Q: What is the starting design, and how does it sit on its target?

A: It is an antibody Fv against a toxin from Alcanivoracaceae, possibly a single domain of it.

Target: MPTSLILSPAAHEDLVAIRQYGTLSWGKTRSDRYLDDLKEALWSLLENPGTGRARPELPGEIRSRSVCSHVIFYRMQTSQLEIIRILHARQDVNRHL

Starting design: VH: QVQLQESGPGLVKPSETLSLTCTVSGFSVSSANNHWVRQAPGKGLEWLGVILTNGRTHYNTPFTSRLTISVDTSKNQFSLKLSSVTAADTAVYYCARTVRAEEVHWGQGTLVTVSS VL: EIVLTQSPDFQSVTPKEKVTITCRASQSVILFLHWYQQKPDQSPKLLIKHASILMSGIPSRFSGSGSGTDFTLTINSLEAEDAATYYCQQHLTNPLTFGQGTKLEIK

Predicted starting complex, target first:
Amino acid sequence: MPTSLILSPAAHEDLVAIRQYGTLSWGKTRSDRYLDDLKEALWSLLENPGTGRARPELPGEIRSRSVCSHVIFYRMQTSQLEIIRILHARQDVNRHL
Amino acid sequence: QVQLQESGPGLVKPSETLSLTCTVSGFSVSSANNHWVRQAPGKGLEWLGVILTNGRTHYNTPFTSRLTISVDTSKNQFSLKLSSVTAADTAVYYCARTVRAEEVHWGQGTLVTVSS
Amino acid sequence: EIVLTQSPDFQSVTPKEKVTITCRASQSVILFLHWYQQKPDQSPKLLIKHASILMSGIPSRFSGSGSGTDFTLTINSLEAEDAATYYCQQHLTNPLTFGQGTKLEIK
Repeated sequence: MPTSLILSPAAHEDLVAIRQYGTLSWGKTRSDRYLDDLKEALWSLLENPGTGRARPELPGEIRSRSVCSHVIFYRMQTSQLEIIRILHARQDVNRHL
Repeated sequence: QVQLQESGPGLVKPSETLSLTCTVSGFSVSSANNHWVRQAPGKGLEWLGVILTNGRTHYNTPFTSRLTISVDTSKNQFSLKLSSVTAADTAVYYCARTVRAEEVHWGQGTLVTVSS
Repeated sequence: EIVLTQSPDFQSVTPKEKVTITCRASQSVILFLHWYQQKPDQSPKLLIKHASILMSGIPSRFSGSGSGTDFTLTINSLEAEDAATYYCQQHLTNPLTFGQGTKLEIK
């Protein structure tokens, strides 16, 4: 089981963009709450990484897990859980991975 | 309005168990993540552990064998027990409450001295 | 464990000057970094959540910036009441960790 969580640079940028969009759309308070919900989902995923959906159509043994309006794309490695992207559920996954 | 207050003995003998209680008022103890943090005299803040809303605990690595955090919902309290104390455990102990990091509430802190 | 290293450890400053305190994380904490102020014999007080969001009641002279591994707390015009110890704290992953602290004193 992986013991650490690593965000790719793209996933880091995804979270920053989600925060920026949420702040403009709903204000700081609601955006912060949503960001915290995503953080809790990342922790839950680290505790149970096998519960996500296998995505064999994507390269590199990617799995996905839906949280709120977003989908977390990740890869399980021996010592770490790699978060590849965090995309809005309506985004075309093939264009962004 | 949330208030947290630490209570317990201020002096504990070496090798004994340090036991502290945090009384929460204004909200249910079960509605938040409940933390213990300490600060040795003249030193920085050290996170000890947390009990989550679902009852799960996470302890800082050096304390996994000595620390127990528990909740008593009937008294609206959560507690810390740290076994086998030494002089190195002398510190101000704080309880703290977090809800998704939107707000953080701290108790006033209580000094515990470990001395024979 | 994510180690947070603050700089400087200590700074003696003149009122009205700009103060910058840095916090460097051993690995990315994204935006999940808090800044606390602690005055002598008091509990810590949350100043800034999520790297840059000023808490209610905190003066606008305080600001925070950064993401990933490098974060900055800025006090644009220091006041005497700002003499305190400042800590960064990450809340991305357990164990939660604090920086070692930066003590500000008034000249």

All structures and outcomes here are computed, not measured, so real binding may differ. Numbering is sequential along each chain; binder residues are marked VH or VL, and the rest are the target's.

The VL loops cover Leu15, Leu35, Lys39 and Trp43 and hydrogen bond to Arg19. VH adds salt bridges to Arg33, Asp37 and Glu47. Each trial is compared with the parent, the best design so far.

Q: VL Phe32, in CDR-L1, rests against Leu35 and Lys39. What does VL Phe32Glu do?

A: It is expected to hurt, and the parent stays. No reliable pose emerges, but a carboxylate probably suits neither the leucine nor the lysine's hydrocarbon stem.

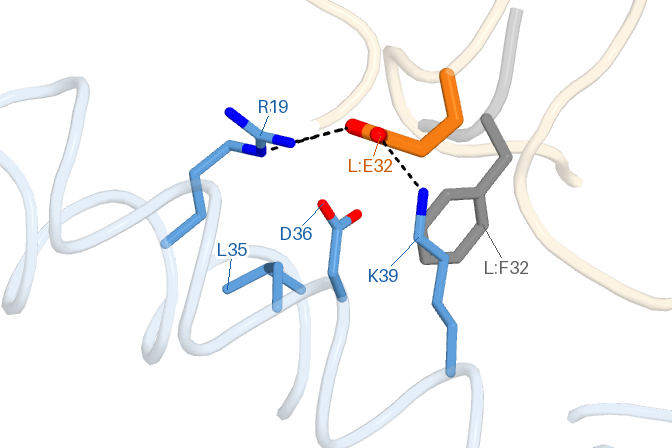
VL Phe32Glu, with the old side chain gray, the new one orange, and target Arg19, Leu35, Asp36 and Lys39 blue. Here and below, any dashes link polar atoms that lie close in one sampled model; only those that persist from model to model count as bonds in the text.

Q: What about VL Phe32Arg with VL Thr93Val and VL Asn94Phe? In CDR-L3, VL Thr93 lies against Trp43, which VL Asn94 only grazes.

A: The predicted effect is strongly negative, and the binder cannot be placed with confidence. Losing the ring beside Leu35 may matter, though the three replacements cannot be separated.

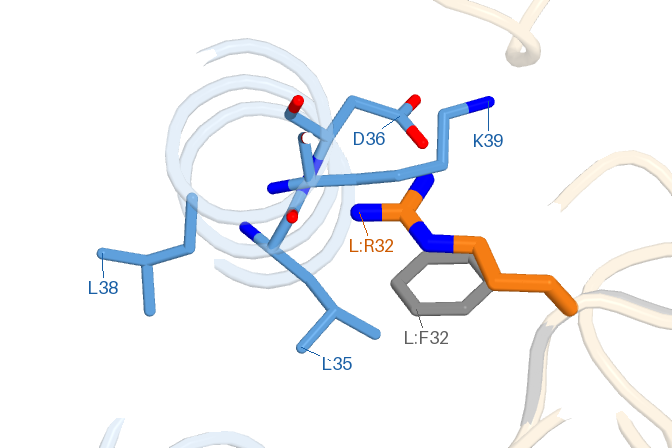
VL Phe32Arg, laid onto the parent's pose, near Leu35, Asp36, Leu38 and Lys39.

Q: And VL Phe32Val with VL Gln27Met and VL Ile53Tyr? VL Gln27 has no steady contact, while VL Ile53 leans on Arg19.

A: This underperforms badly in silico, again without a dependable pose. Valine may be too short to fill the ring's space, but the other replacements could contribute.

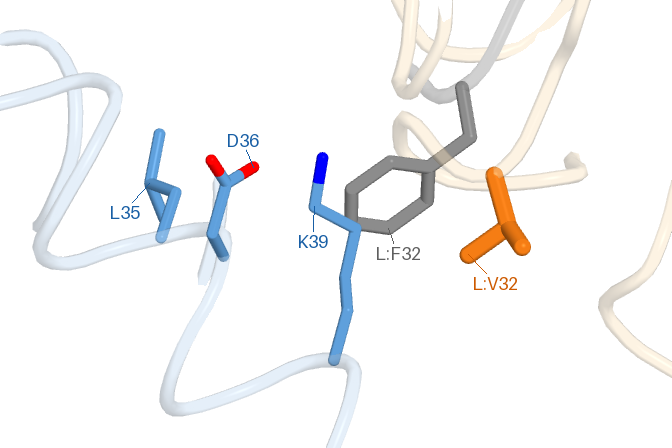
VL Phe32Val beside Leu35, Asp36 and Lys39.

Q: VH Arg56, in CDR-H2, forms the salt bridge to Glu47. How does VH Arg56Asn fare?

A: The prediction is about level, so the parent stays. Asparagine hydrogen bonds to Glu47 and VH His58 settles against it, which may make up for the lost charge.

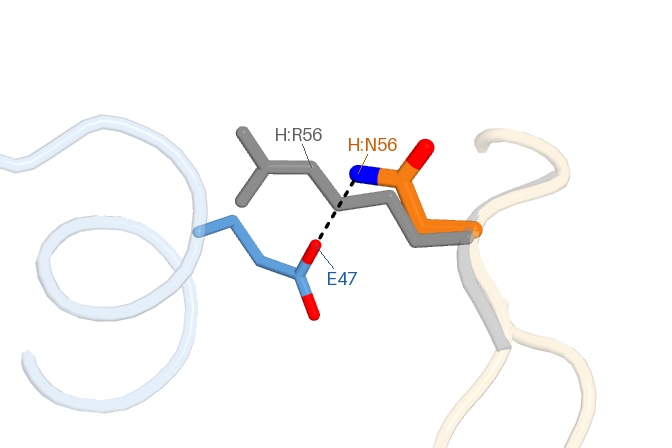
VH Arg56Asn beside Glu47, with the parent laid onto the new pose.

Q: In CDR-H3, VH Ala101 brushes Asp36 and VH Glu102 pairs with Arg33. What if VH Ala101Lys and VH Glu102Ala accompany VL Phe32Tyr?

A: The set is predicted to destabilize the complex, and its pose is uncertain. Removing the acid that pairs with Arg33 is one plausible cause.

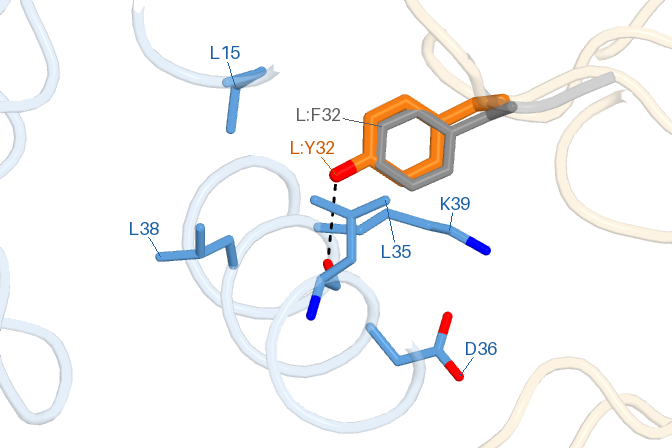
VL Phe32Tyr among Leu15, Leu35, Asp36, Leu38 and Lys39.

Q: What does VL Asn94Phe do alone, at the edge of Trp43?

A: It is expected to help, and this variant becomes the parent. The ring packs against Trp43, which VL Thr93 leaves, and VH Asn54 gains a hydrogen bond to Glu47. Phenylalanine probably covers the broad indole better than a small amide can.

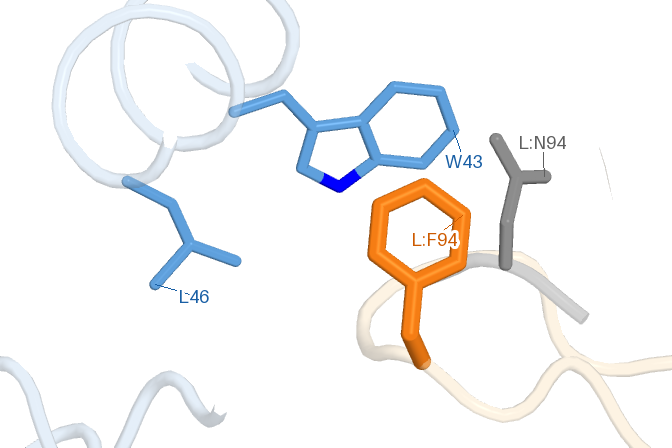
VL Asn94Phe beside Trp43 and Leu46.

Q: VL Ile30 touches Leu15 in this parent. What follows from VL Ile30Ser?

A: The predicted effect is strongly positive, and serine is carried forward. It lies against His12 and hydrogen bonds to it. In CDR-L3, VL Leu92 reaches Leu7, VL Thr93 bonds to the Leu5 backbone and VL Leu96 meets Trp43, although VH Asn54 loses its bond. A small polar side chain may let the light chain settle closer.

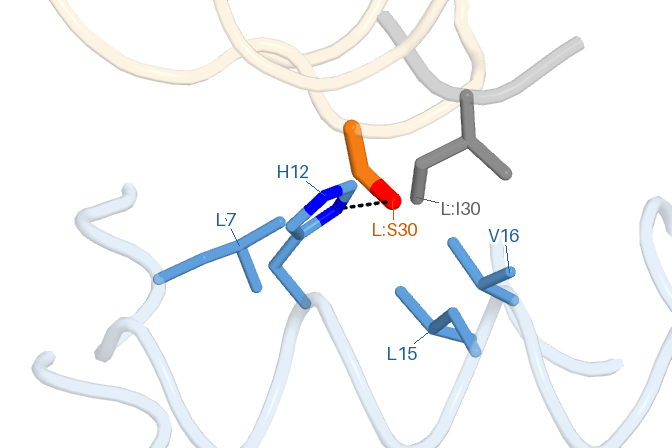
VL Ile30Ser among Leu7, His12, Leu15 and Val16.

Q: Now VH Leu52 contacts Trp43, VL Ser28 skims His12 and VL Ile53 sits against Asp32. What about VH Leu52Val, VL Ser28Leu and VL Ile53Ser together?

A: The trio outperforms the parent in silico, and all three are kept. VL Leu28 covers Pro9 and His12, VL Ser53 hydrogen bonds to Arg19 and Asp32, and VH Val52 hardly reaches Glu47. VH Asn54 regains its bond, while VL Lys49 loses a salt bridge to Asp32. Either the added packing or a hydroxyl better suited to charged neighbours could explain the gain; no replacement is isolated.

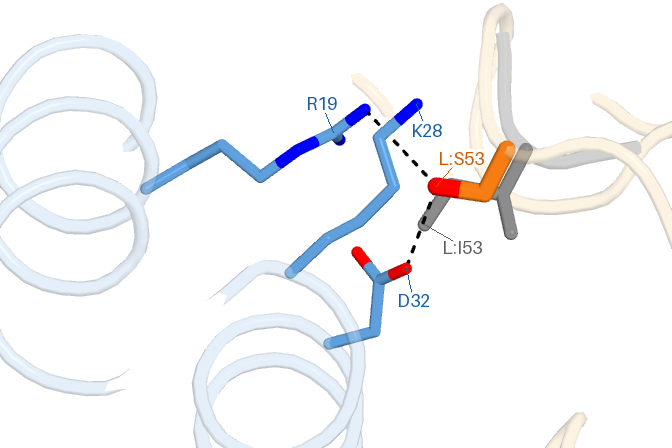
VL Ile53Ser near Arg19, Lys28 and Asp32.

Q: With VL Ser30 bonded to His12, what does VL Ser30Gln do?

A: It is expected to hurt, so serine stays. Glutamine touches Leu7, His12 and Leu15 without making that bond, and VL Leu31, VL Phe32 and VL His50 all lose some packing. It seems too long for this spot.

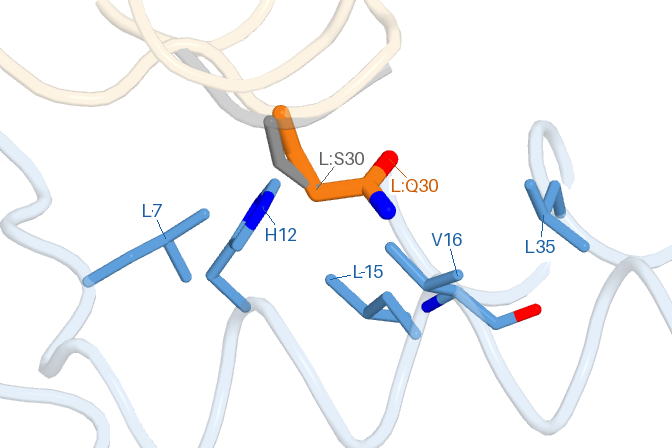
VL Ser30Gln among Leu7, His12, Leu15, Val16 and Leu35.

Q: VL Phe32 now spans Leu15, Leu35 and Lys39. VL Ser52 bonds to Arg19, and VL Ser53 to Arg19 and Asp32. How do VL Phe32His, VL Ser52Ile and VL Ser53Glu fare together?

A: They underperform in silico and are dropped. Histidine keeps only Lys39, isoleucine meets Arg19 without a hydrogen bond, and glutamate lies close to Asp32. Reduced hydrophobic cover, lost bonds and charge repulsion may each contribute.

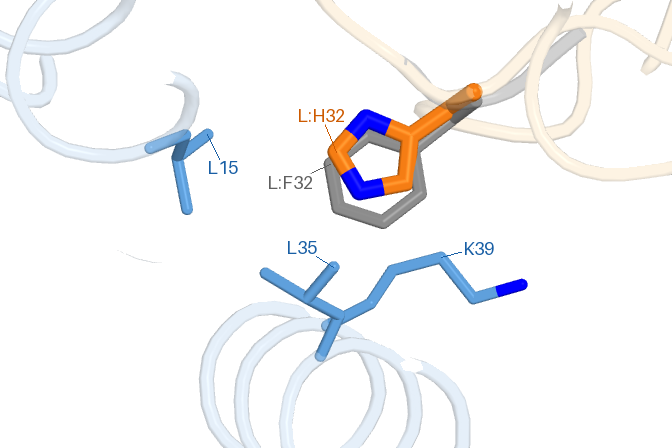
VL Phe32His beside Leu15, Leu35 and Lys39.

Q: VL Thr93 rests on Leu5 and bonds to its backbone. What about VL Thr93His?

A: The predicted effect is neutral, and threonine stays. Histidine makes both contacts too, which is probably why little changes.

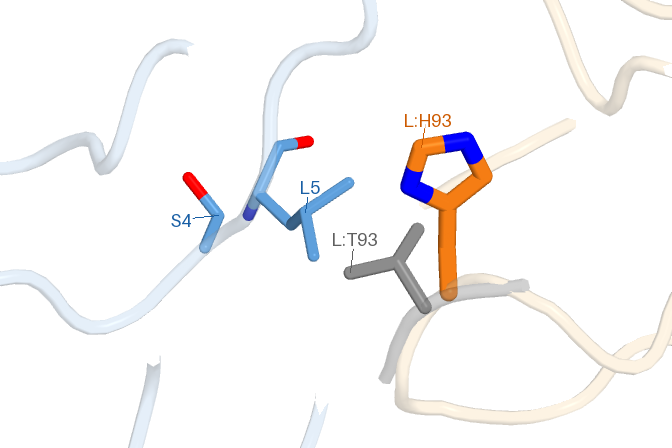
VL Thr93His beside Ser4 and Leu5.

Q: And VL Ser30Val, replacing the hydroxyl at His12?

A: It is predicted to destabilize the complex. Valine contacts His12 and Leu15, but its side chain cannot hydrogen bond, and VL Phe32 loses Leu15. Taken with isoleucine and glutamine, this suggests the position needs both smallness and polarity.

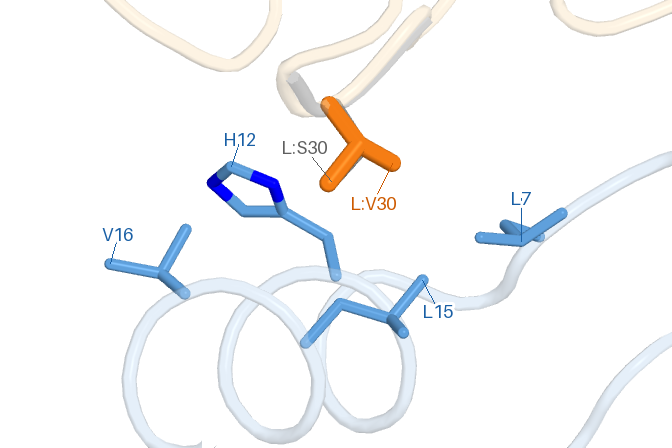
VL Ser30Val among Leu7, His12, Leu15 and Val16.

Q: In this parent, VH Arg56 lies along Glu47 and bonds to its backbone. What does VH Arg56Asn do here?

A: It roughly ties in silico and is not adopted. Asparagine also touches and hydrogen bonds to Glu47, so the positive charge appears dispensable.

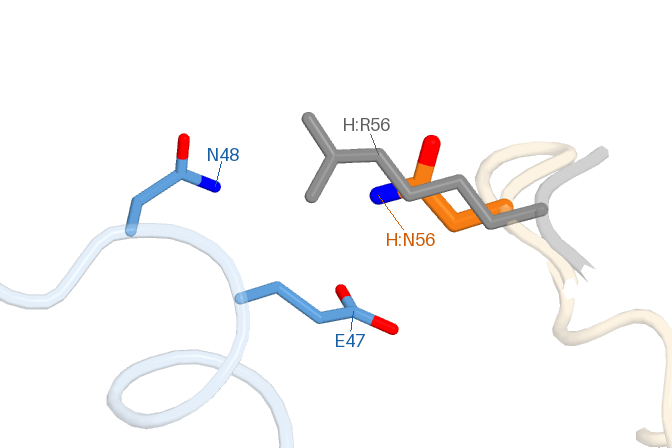
VH Arg56Asn near Glu47 and Asn48.

Q: VL Leu96 now makes only glancing contact with Trp43. How does VL Leu96Ile compare?

A: Little change is expected, and leucine stays. Isoleucine meets Trp43 more fully, but VL Ser53 loses its bond to Arg19, perhaps cancelling any benefit.

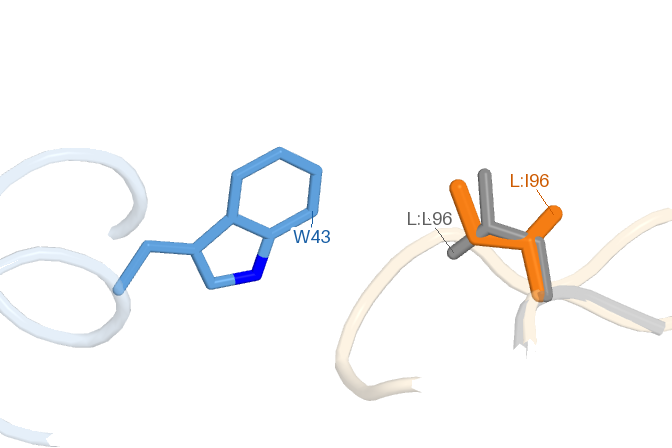
VL Leu96Ile beside Trp43.

Q: What about VH Arg56His, VL Phe32Tyr and VL Ser52Gln, where the old residues meet Glu47, the patch around Leu35, and Arg19, respectively?

A: The combination is predicted to make little difference, so the parent stands. Histidine rests on Glu47 and glutamine on Arg19, without the former hydrogen bonds. Tyrosine packs against Leu35 and Lys39 and bonds to the Leu35 backbone, suggesting that another large aromatic ring can serve, at least in this company.

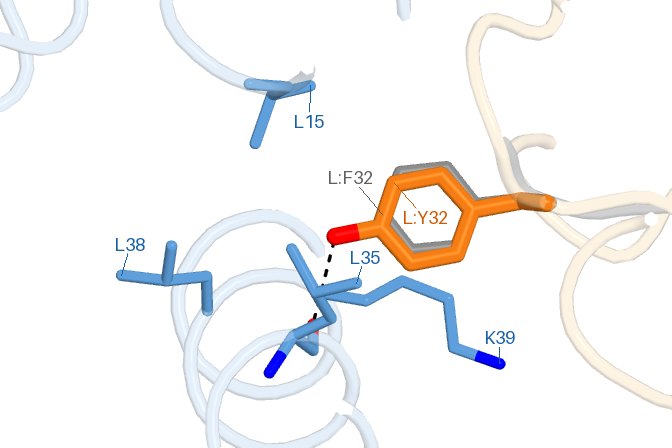
VL Phe32Tyr among Leu15, Leu35, Leu38 and Lys39.

Q: What does VL Thr93Val do alone, given threonine's bond to the Leu5 backbone?

A: It performs about like the parent in silico and is not kept. Valine loses the bond and scarcely meets Leu5. VL Leu92 now touches Leu5 and VH Asn33 bonds to Glu40, possibly compensating, but other contacts also vanish, so the tie is not fully explained.

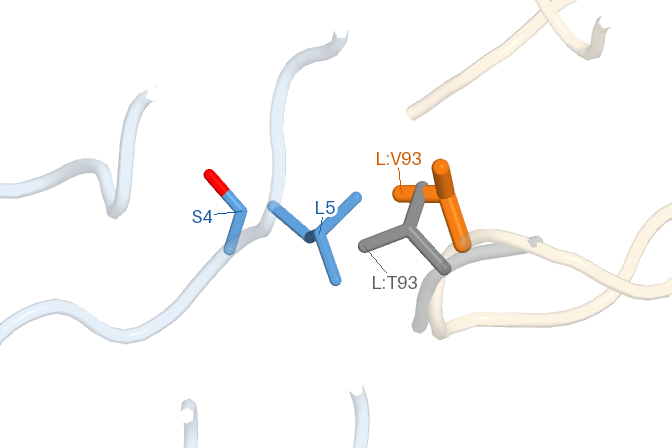
VL Thr93Val beside Ser4 and Leu5.

Q: And VH Arg56Lys, where arginine holds the Glu47 backbone?

A: The expected effect is neutral, leaving the parent in place. Lysine lies along Glu47 and hydrogen bonds to Asn48 instead, apparently an even trade.

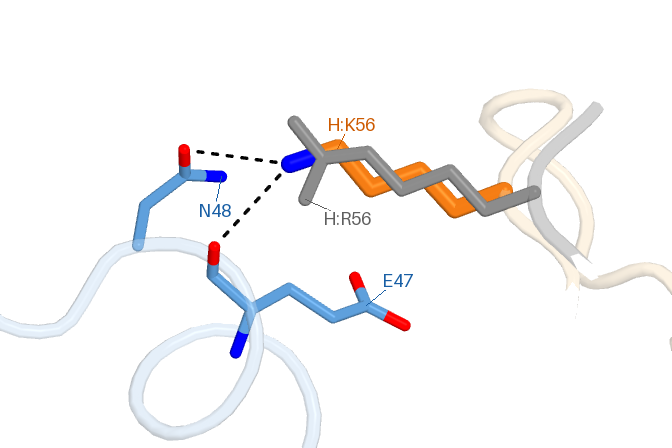
VH Arg56Lys near Glu47 and Asn48.

Q: Which design is best overall?

A: The one carrying VH Leu52Val, VL Ser28Leu, VL Ile30Ser, VL Ile53Ser and VL Asn94Phe. It far outperforms the start in silico, with a confidently predicted interface.

Final design: VH: QVQLQESGPGLVKPSETLSLTCTVSGFSVSSANNHWVRQAPGKGLEWLGVIVTNGRTHYNTPFTSRLTISVDTSKNQFSLKLSSVTAADTAVYYCARTVRAEEVHWGQGTLVTVSS VL: EIVLTQSPDFQSVTPKEKVTITCRASQLVSLFLHWYQQKPDQSPKLLIKHASSLMSGIPSRFSGSGSGTDFTLTINSLEAEDAATYYCQQHLTFPLTFGQGTKLEIK

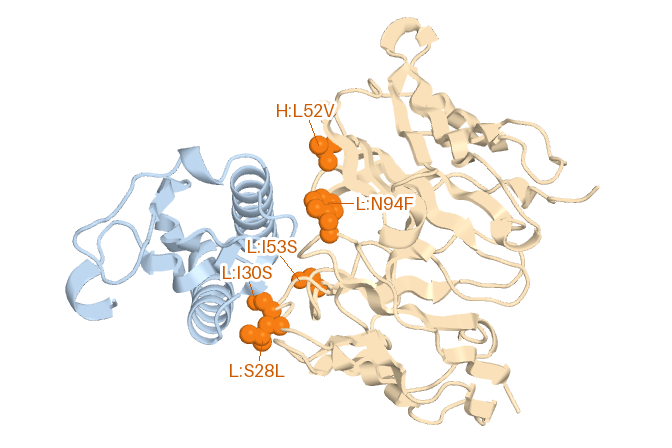
The whole final complex, with the target pale blue, the binder pale orange and side chains that differ from the start as orange spheres.

Q: What does this target want from a binder?

A: The predictions most clearly favor a small hydrogen-bonding residue at VL 30, facing His12, and an aromatic ring at VL 94, against Trp43 and Leu46. They also favor keeping a large aromatic at VL 32, over Leu35 and Lys39. VL Leu28 on Pro9 and His12, VL Ser53 between Arg19 and Asp32, and VH Val52 are supported only as a group.

VH Arg100 and VH Glu102 retain salt bridges to Asp37 and Arg33, though neither is tested alone. VH 56 accepts several polar side chains, and VL 93 and VL 96 tolerate the single replacements tried. The predictions argue against bulkier residues at VL 30 and an acid at VL 32, and more tentatively against other nonaromatic residues at VL 32 or an acid facing Asp32.